# Side-chain swaps in a minibinder against yeast YPL276W

The binder covered a surface made mostly of loops on YPL276W, a putative uncharacterized protein from Saccharomyces cerevisiae. Its first helix lay against an aromatic patch, and its third crossed a neighbouring stretch of valine, glycine and aspartate.

Target sequence: MSKGKVLLVLYEGGKHAEEQEKLLGCIENELGIRNFIEEQGYELVTTIDKDPEPTSTVDRELKDAEIVITTPFFPAYISRNRIAEAPNLKLCVTAGVGSDHVDLEAANERKITVTEVTGSNVVSVAEHVMATILVLIRNYNGGHQ

Starting binder, 71 residues: SYHLIVDYQFHIEHHIDDKKDRKKGKKKLKKLKKAVKKAEKNGFTKKDLRKVRKAERKLTKHLRRVNRKQQ

This is the structural model for those sequences.
């Protein structure tokens, strides 16, 4: 039984994803995190369909997601209504800079962690995202209530 | 290397409808690329990384504005 669902929202690279391996942020390449997420015991669901609220795939899949990952170049708005419909949501990660697409007041009311993950020249964005998730998982899961 | 620069460039070139918005995005991306190259040259000091994040923030604010406009 999985530990939970990670929802990853990315744009479609199409043919360009075949021609440019470095398009990490498209749905074809998934930031390079699928194996890591699955090795941690989570289910990874990836989608391009983020609009319109409330009928998109994001609206359906967010309902039981624990973690949502977005990017600044294809933001899925994590609105108050989406948060209200997502009782298991604990973590919103932006792979990159910016969290203005997340309703921070609603997230705070629900004690949802909202964080940004940027790459350094030594560590890829994928590795940085994975490290951040591990830190937060250890803080949540290591503390039995 | 800053792995998301290629994704930013792809988005600006292919996913921005308005010519003026696309041109502004290209200018902001150029500033980000310049900040990254400077950081590489200096060995990724804390100061240089802060400037990279600042340039990236300016780019992402523009992209969010464009995204809302095009919805």
């Amino acid at each position: 039984m999985s530990k939970g669902k990670v929802l990853l929202v990315l744009y479609e690279g199409g043919k360009h994803a075949e021609e440019q391996e470095k398009l990490l942020g498209c749905i074809e390449n998934e930031l390079g995190i699928r194996n890591f997420i699955e090795e941690q015991g989570y289910e990874l669901v990836t989608t391009i369909d983020k609009d319109p609220e409330p009928t998109s795939t994001v609206d359906r899949e967010l309902k039981d997601a624990e973690i949502v990952i977005t990017t600044p170049f294809f933001p899925a708005y994590i609105s108050r209504n989406r948060i209200a419909e997502a009782p298991n949501l604990k973590l919103c990660v932006t792979a990159g800079v910016g969290s203005d697409h997340v309703d921070l007041e609603a997230a705070n009311e629900r004690k949802i962690t909202v964080t940004e993950v940027t790459g350094s020249n030594v560590v890829s964005v994928a590795e940085h995202v994975m490290a951040t998730i591990l830190v937060l998982i250890r803080n949540y899961n290591g503390g039995h209530q | 290397s800053y792995h998301l620069i290629v994704d930013y460039q792809f988005h600006i070139e292919h996913h921005i409808d308005d010519k003026k918005d696309r041109k502004k995005g290209k200018k902001k991306l150029k500033k980000l690329k310049k900040a990254v190259k400077k950081a590489e040259k200096n060995g990724f000091t804390k100061k240089d990384l802060r400037k990279v994040r600042k340039a990236e923030r300016k780019l992402t604010k523009h992209l969010r504005r464009v995204n809302r406009k095009q919805q």

All structures and outcomes here came from computation, not from measurement. Each round was compared with the parent sequence, the best design up to that point. Swaps always refer to binder residues.

## Round 1: Leu4Phe and His11Phe

Leu4, in the binder's opening loop, touched target Phe73 and Val125, while His11, in the first helix, hydrogen-bonded to the Phe73 backbone. Making both phenylalanine was predicted to be harmless, but brought no gain and was not kept. Phe4 added target Leu31 and Ala95, and Phe11 traded the hydrogen bond for contact with target Tyr11 and Phe74.

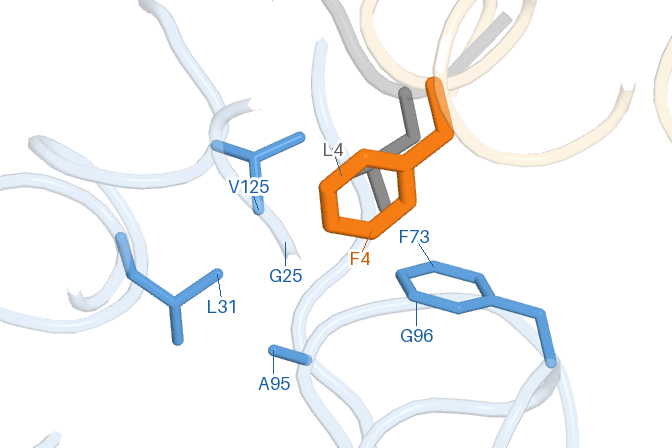
Leu4Phe near target Leu31, Phe73 and Val125, with the old side chain gray, the new one orange and target residues blue. Dashes in these pictures mark polar contacts in a single prediction; a bond that most other predictions lack is treated as absent in the text.

## Round 2: His11Phe

His11, resting against target Phe73, was now swapped alone. The prediction was neutral, and the parent sequence stayed. The new ring touched only Phe73 and could not form histidine's hydrogen bond.

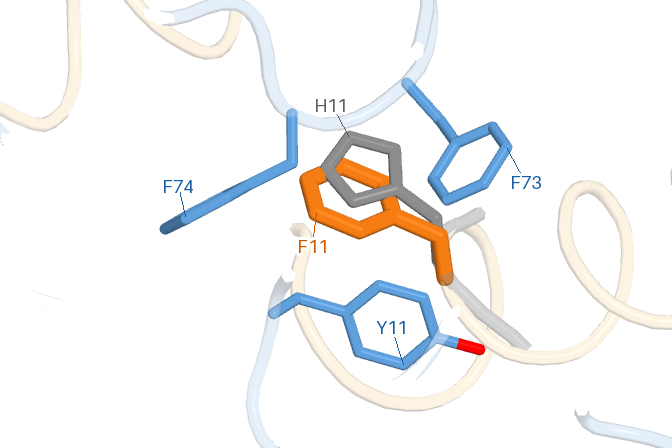
His11Phe beside target Tyr11, Phe73 and Phe74.

## Round 3: Ser1His and Asp7Gln

Ser1 grazed target Ser120 and Asn121; Asp7, in the first helix, hydrogen-bonded to target Tyr11 and the backbones of Leu24 and Gly25. The pair was predicted to be harmless and was not adopted. His1 bonded to the target's Val122 backbone. Gln7 kept the Tyr11 and Gly25 bonds, suggesting that the negative charge was dispensable.

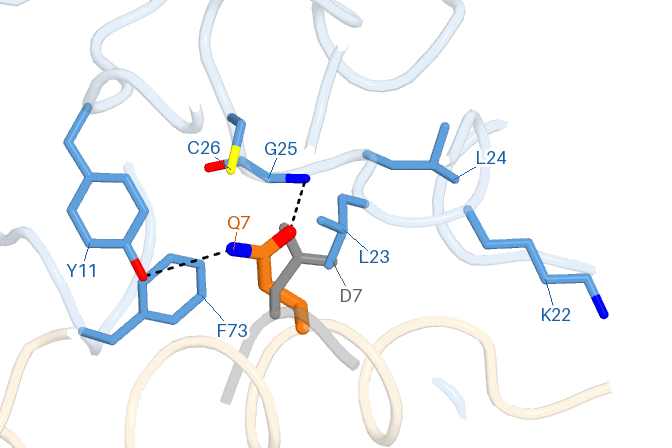
Asp7Gln among target Tyr11, Leu24, Gly25 and Phe73.

## Round 4: Leu4Phe

Leu4, against target Phe73 and Val125, was enlarged on its own. No real change was predicted, so leucine stayed. The ring also reached target Leu31, Ala95 and Gly96, but filling that space apparently offered little.

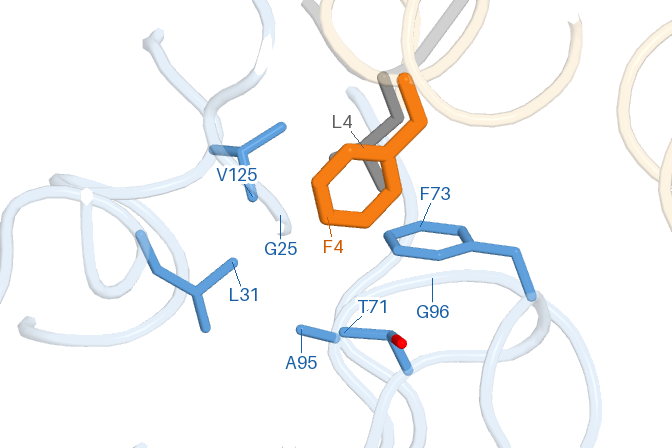
Leu4Phe with target Leu31, Phe73, Ala95, Gly96 and Val125.

## Round 5: Arg57Tyr

Arg57, in the third helix, touched only target Val97. Tyrosine was predicted to be helpful and entered the parent sequence. It lay along target Val97, Gly98 and Asp100 and hydrogen-bonded to Asp100. A flat ring tipped with a hydroxyl probably suited both the exposed glycine and the carboxylate.

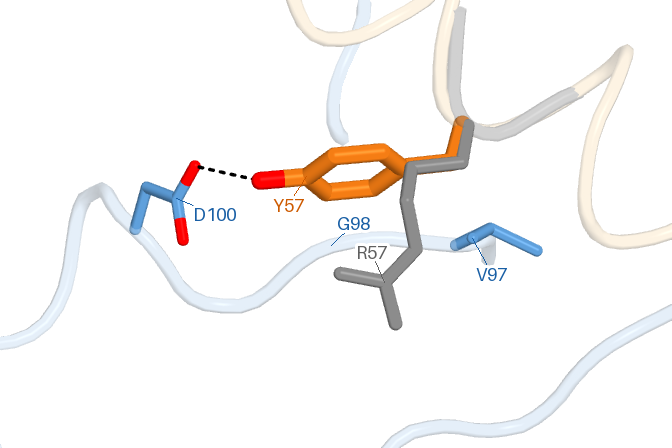
Arg57Tyr against target Val97, Gly98 and Asp100.

## Round 6: Tyr2Gln

Tyr2, in the opening loop, rested on target Ser120 and Asn121. Glutamine was predicted to be harmless, though it was not retained. It touched target Gly119 and bonded to the Ser120 backbone, perhaps offsetting binder Tyr57's lost bond to target Asp100.

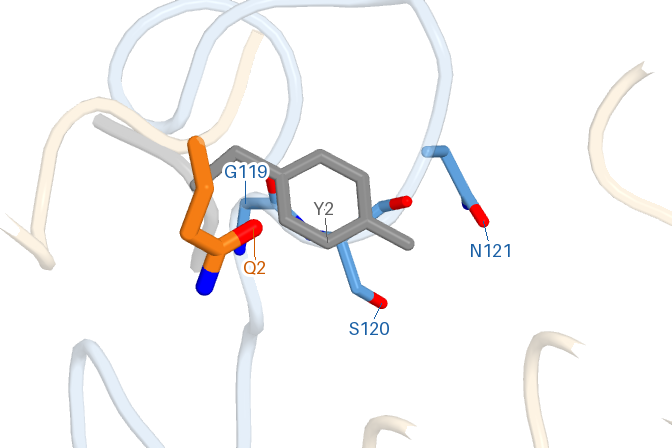
Tyr2Gln beside target Gly119, Ser120 and Asn121.

## Round 7: Ser1Tyr

The terminal Ser1 shared a backbone hydrogen bond with target Gly119. This swap was predicted to be harmful and was dropped. Tyr1 sat on target Val122 instead, and binder Tyr2 and Phe44 lost target Asn121, so the bulk may have displaced the binder's terminus.

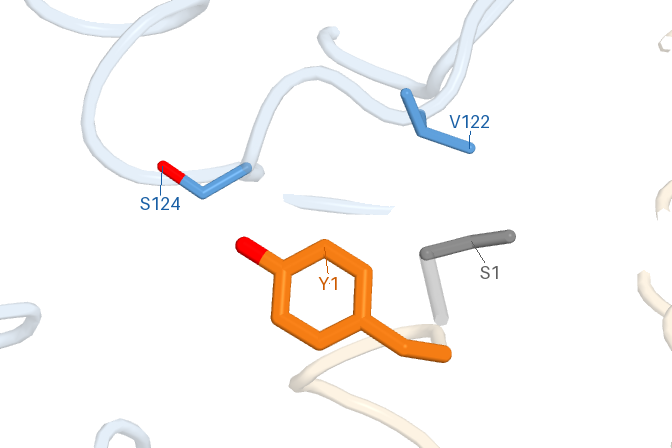
Ser1Tyr near target Val122 and Ser124, with the old binder laid onto the new pose.

## Round 8: Tyr57Asn

Tyr57 spanned target Val97, Gly98 and Asp100. Shortening it to asparagine was predicted to be harmful, and tyrosine stayed. Asn57 touched only Val97; although polar, it was probably too short to reach Asp100.

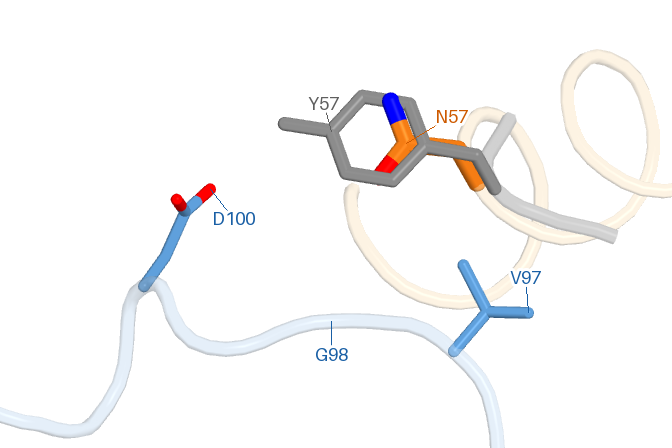
Tyr57Asn with target Val97, Gly98 and Asp100.

## Round 9: His3Pro and Tyr57Arg

His3, in the opening loop, touched target Leu24 and Ser124, and Tyr57 bonded to target Asp100. Predicted to be harmful, the pair was discarded. Pro3 moved to target Gly119 and Val125, while Arg57 kept only Val97. Undoing round 5 could account for the loss, leaving proline's share unknown.

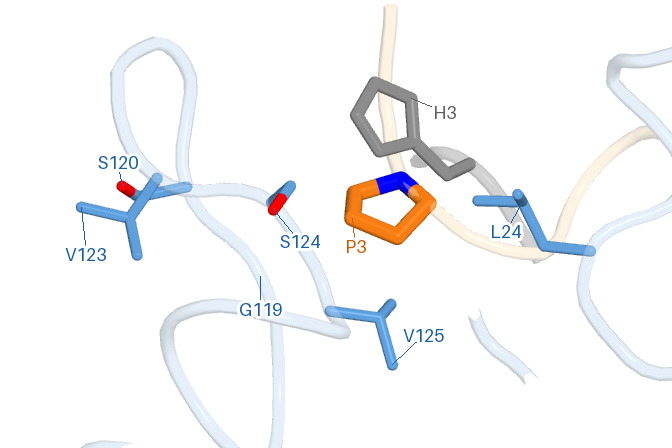
His3Pro among target Leu24, Gly119, Ser124 and Val125.

## Round 10: Leu4Phe

Leu4, still on target Phe73 and Val125, was swapped with binder Tyr57 present. The change was predicted to be probably harmful and was not kept. Phe4 made the same contacts as in round 4, but binder Tyr2 lost target Ser120 and Asn121, possibly reflecting a shifted opening loop.

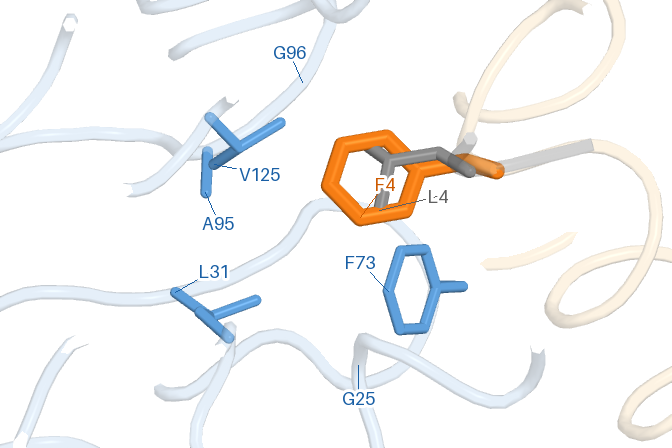
Leu4Phe beside target Leu31, Phe73, Ala95 and Val125.

## Round 11: His11Phe

His11, bonded to the target's Phe73 backbone, was also swapped with binder Tyr57 present. Phenylalanine was predicted to be helpful and was carried forward. It nestled among target Tyr11, Phe73 and Phe74, while binder Arg64 gained a bond to the target's Pro72 backbone. Aromatic packing plausibly contributed, but round 1 had the same ring contacts without a gain, so the benefit seemed to depend on the surrounding sequence.

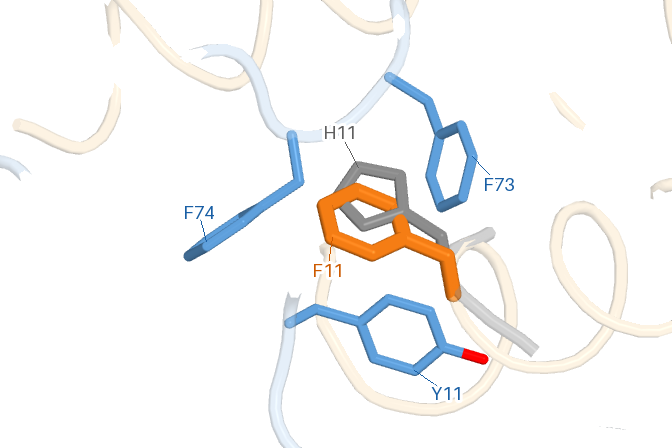
His11Phe among target Tyr11, Phe73 and Phe74.

## Round 12: Leu4Phe and Val6Ala

Leu4 now touched only target Val125, and Val6, in the first helix, touched target Lys22 and Leu23. Together the swaps were predicted to be slightly helpful, and both joined the parent sequence. Phe4 added target Leu31, Phe73 and Ala95; Ala6 kept only Lys22. Recovering Phe73 may have mattered, but neither swap was tested alone in this background.

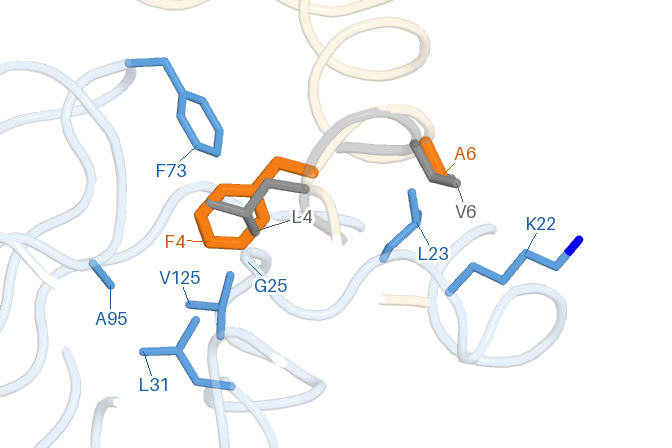
Leu4Phe and Val6Ala with target Lys22, Leu23, Leu31, Phe73 and Val125.

## Round 13: Phe4Leu and Phe44Tyr

Phe4 sat among target Leu31, Phe73, Ala95 and Val125, and Phe44, in a binder loop, touched target Asn121. The combination was predicted to be harmless, leaving the parent sequence unchanged. Tyr44 kept Asn121 and Leu4 only brushed the target, suggesting that a ring at position 4 was optional.

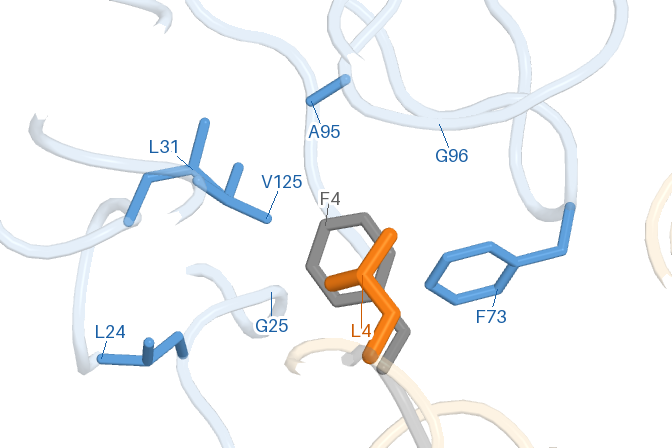
Phe4Leu near target Leu31, Phe73, Ala95 and Val125.

## Round 14: Phe44Tyr and Thr60Val

Phe44 touched target Asn121; Thr60, in the third helix, touched target Pro72 and hydrogen-bonded to the Val97 backbone. These swaps were predicted to be very harmful and were rejected. Tyr44 kept Asn121 and Val60 kept Pro72, but the hydrogen bond vanished. Since round 13 tolerated Tyr44, losing threonine's hydroxyl was the likelier cause, though it was not isolated.

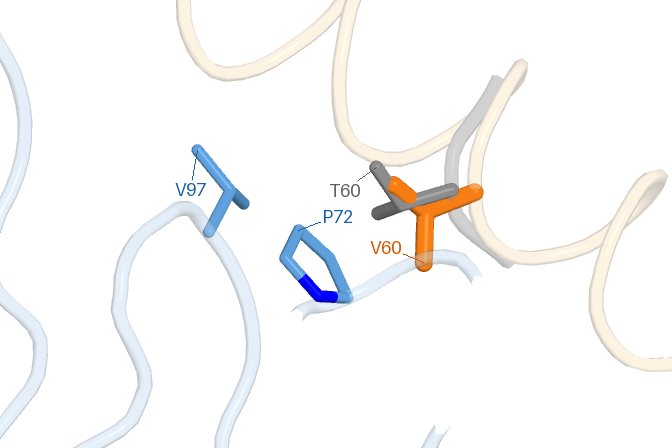
Thr60Val beside target Pro72 and Val97.

## Round 15: Phe44Leu

Phe44's only partner was target Asn121. Leucine was predicted to be harmless but was not adopted. It made no lasting target contact, so this position probably contributed little.

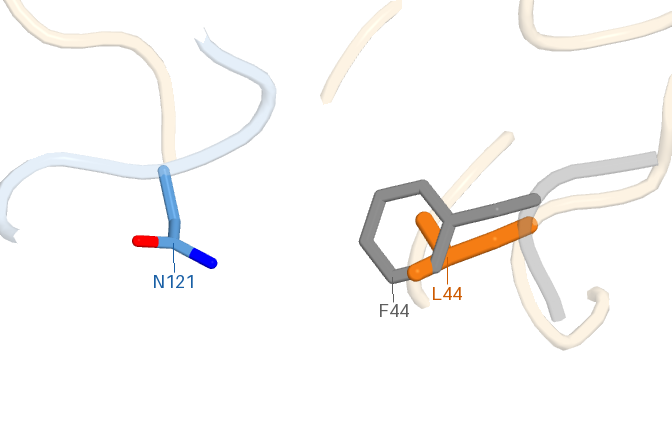
Phe44Leu near target Asn121.

## Round 16: His15Lys and Lys61Arg

His15, in the loop after the first helix, touched target Tyr11 and bonded to the Glu12 backbone; Lys61, in the third helix, had no stable target partner. The pair was predicted to be slightly harmful and was set aside. Arg61 stayed unengaged and Lys15 only skimmed Glu12, making histidine's lost contacts the more plausible cause.

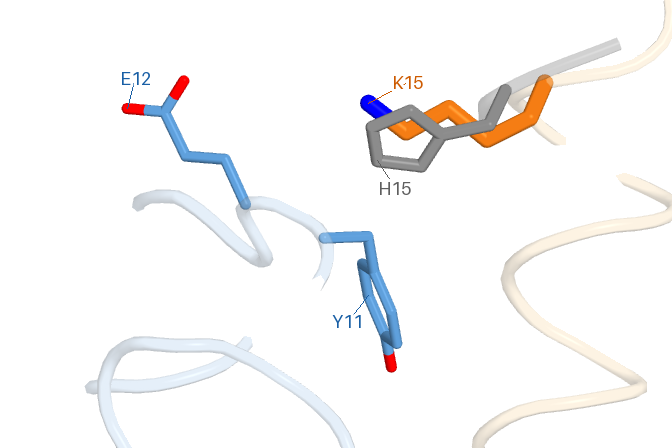
His15Lys beside target Tyr11 and Glu12.

## Round 17: Arg64Gln

Arg64, in the third helix, formed a salt bridge with target Asp100, bonded to the Pro72 backbone and touched Pro75 and Gly98. Glutamine was predicted to be harmful, so arginine remained. New hydrogen bonds to target Tyr77 and His101 apparently could not replace the charge pairing and the long side chain's packing.

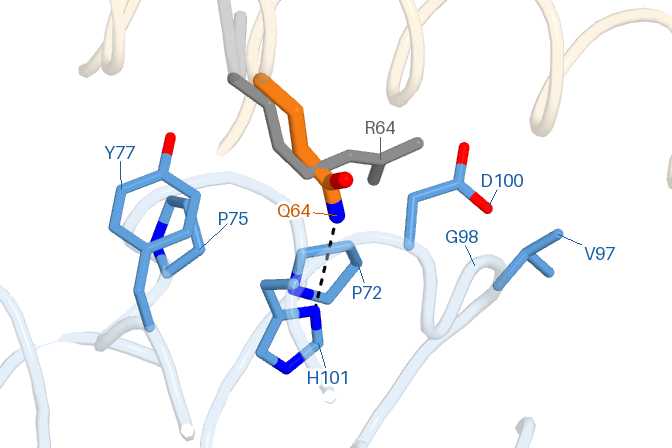
Arg64Gln among target Pro72, Tyr77, Asp100 and His101.

## Round 18: Phe10Thr and Phe11Met

In the first helix, Phe10 touched target Tyr11, Gly13, His16 and Leu23, and Phe11 touched target Tyr11, Phe73 and Phe74. Removing both rings was predicted to be harmful, and they stayed. Met11 kept its partners, whereas Thr10 held only His16. Lost packing at position 10 was a likely cause, although methionine may have contributed.

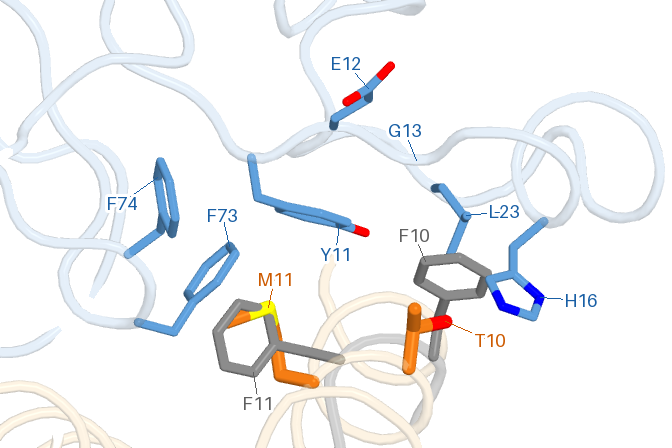
Phe10Thr and Phe11Met with target Tyr11, His16, Leu23, Phe73 and Phe74.

## Round 19: Phe10Leu

Phe10, against target Tyr11, Gly13, His16 and Leu23, was swapped alone. Leucine was predicted to be harmless, without displacing the parent sequence. It kept every partner except Gly13, suggesting that hydrophobic bulk sufficed.

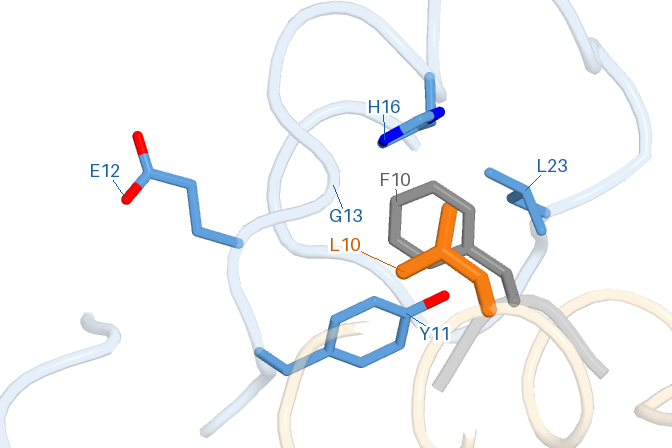
Phe10Leu among target Tyr11, Gly13, His16 and Leu23.

## Leu4Phe, Val6Ala, His11Phe and Arg57Tyr together

The best design emerged from round 12. It was predicted to be far better than the start, with moderate confidence in its modelled interface.

Final sequence: SYHFIADYQFFIEHHIDDKKDRKKGKKKLKKLKKAVKKAEKNGFTKKDLRKVRKAEYKLTKHLRRVNRKQQ

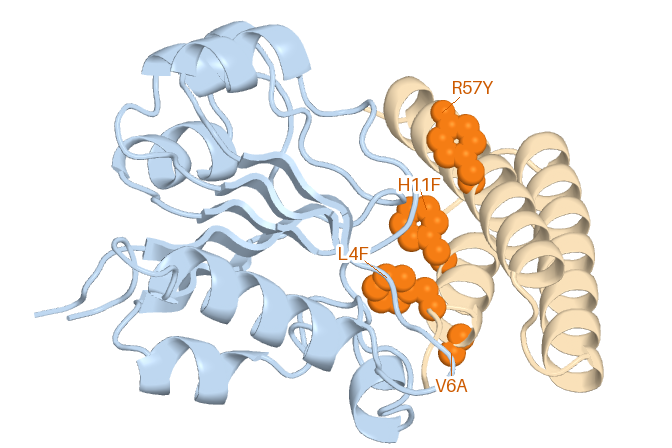
The final complex, with the target pale blue, the binder pale orange and the side chains from Leu4Phe, Val6Ala, His11Phe and Arg57Tyr as orange spheres.

## What the target wanted from a binder

On the third helix, the predictions favored Tyr57 and Arg64, both engaging target Asp100, and probably Thr60's hydroxyl against the target's Val97 backbone. On the first helix, they favored Phe11 in the target's aromatic patch once Tyr57 was present, and apparently a large hydrophobic residue at position 10. Binder position 7 supplied hydrogen bonds as either aspartate or glutamine, and His15 seemed worth keeping. Positions 2 and 44 tolerated change, while the value of Phe4 depended on context.

The predictions argued against tyrosine at binder position 1, asparagine or arginine at 57 and glutamine at 64. On the weaker evidence of paired swaps, they also disfavored valine at 60 and threonine at 10.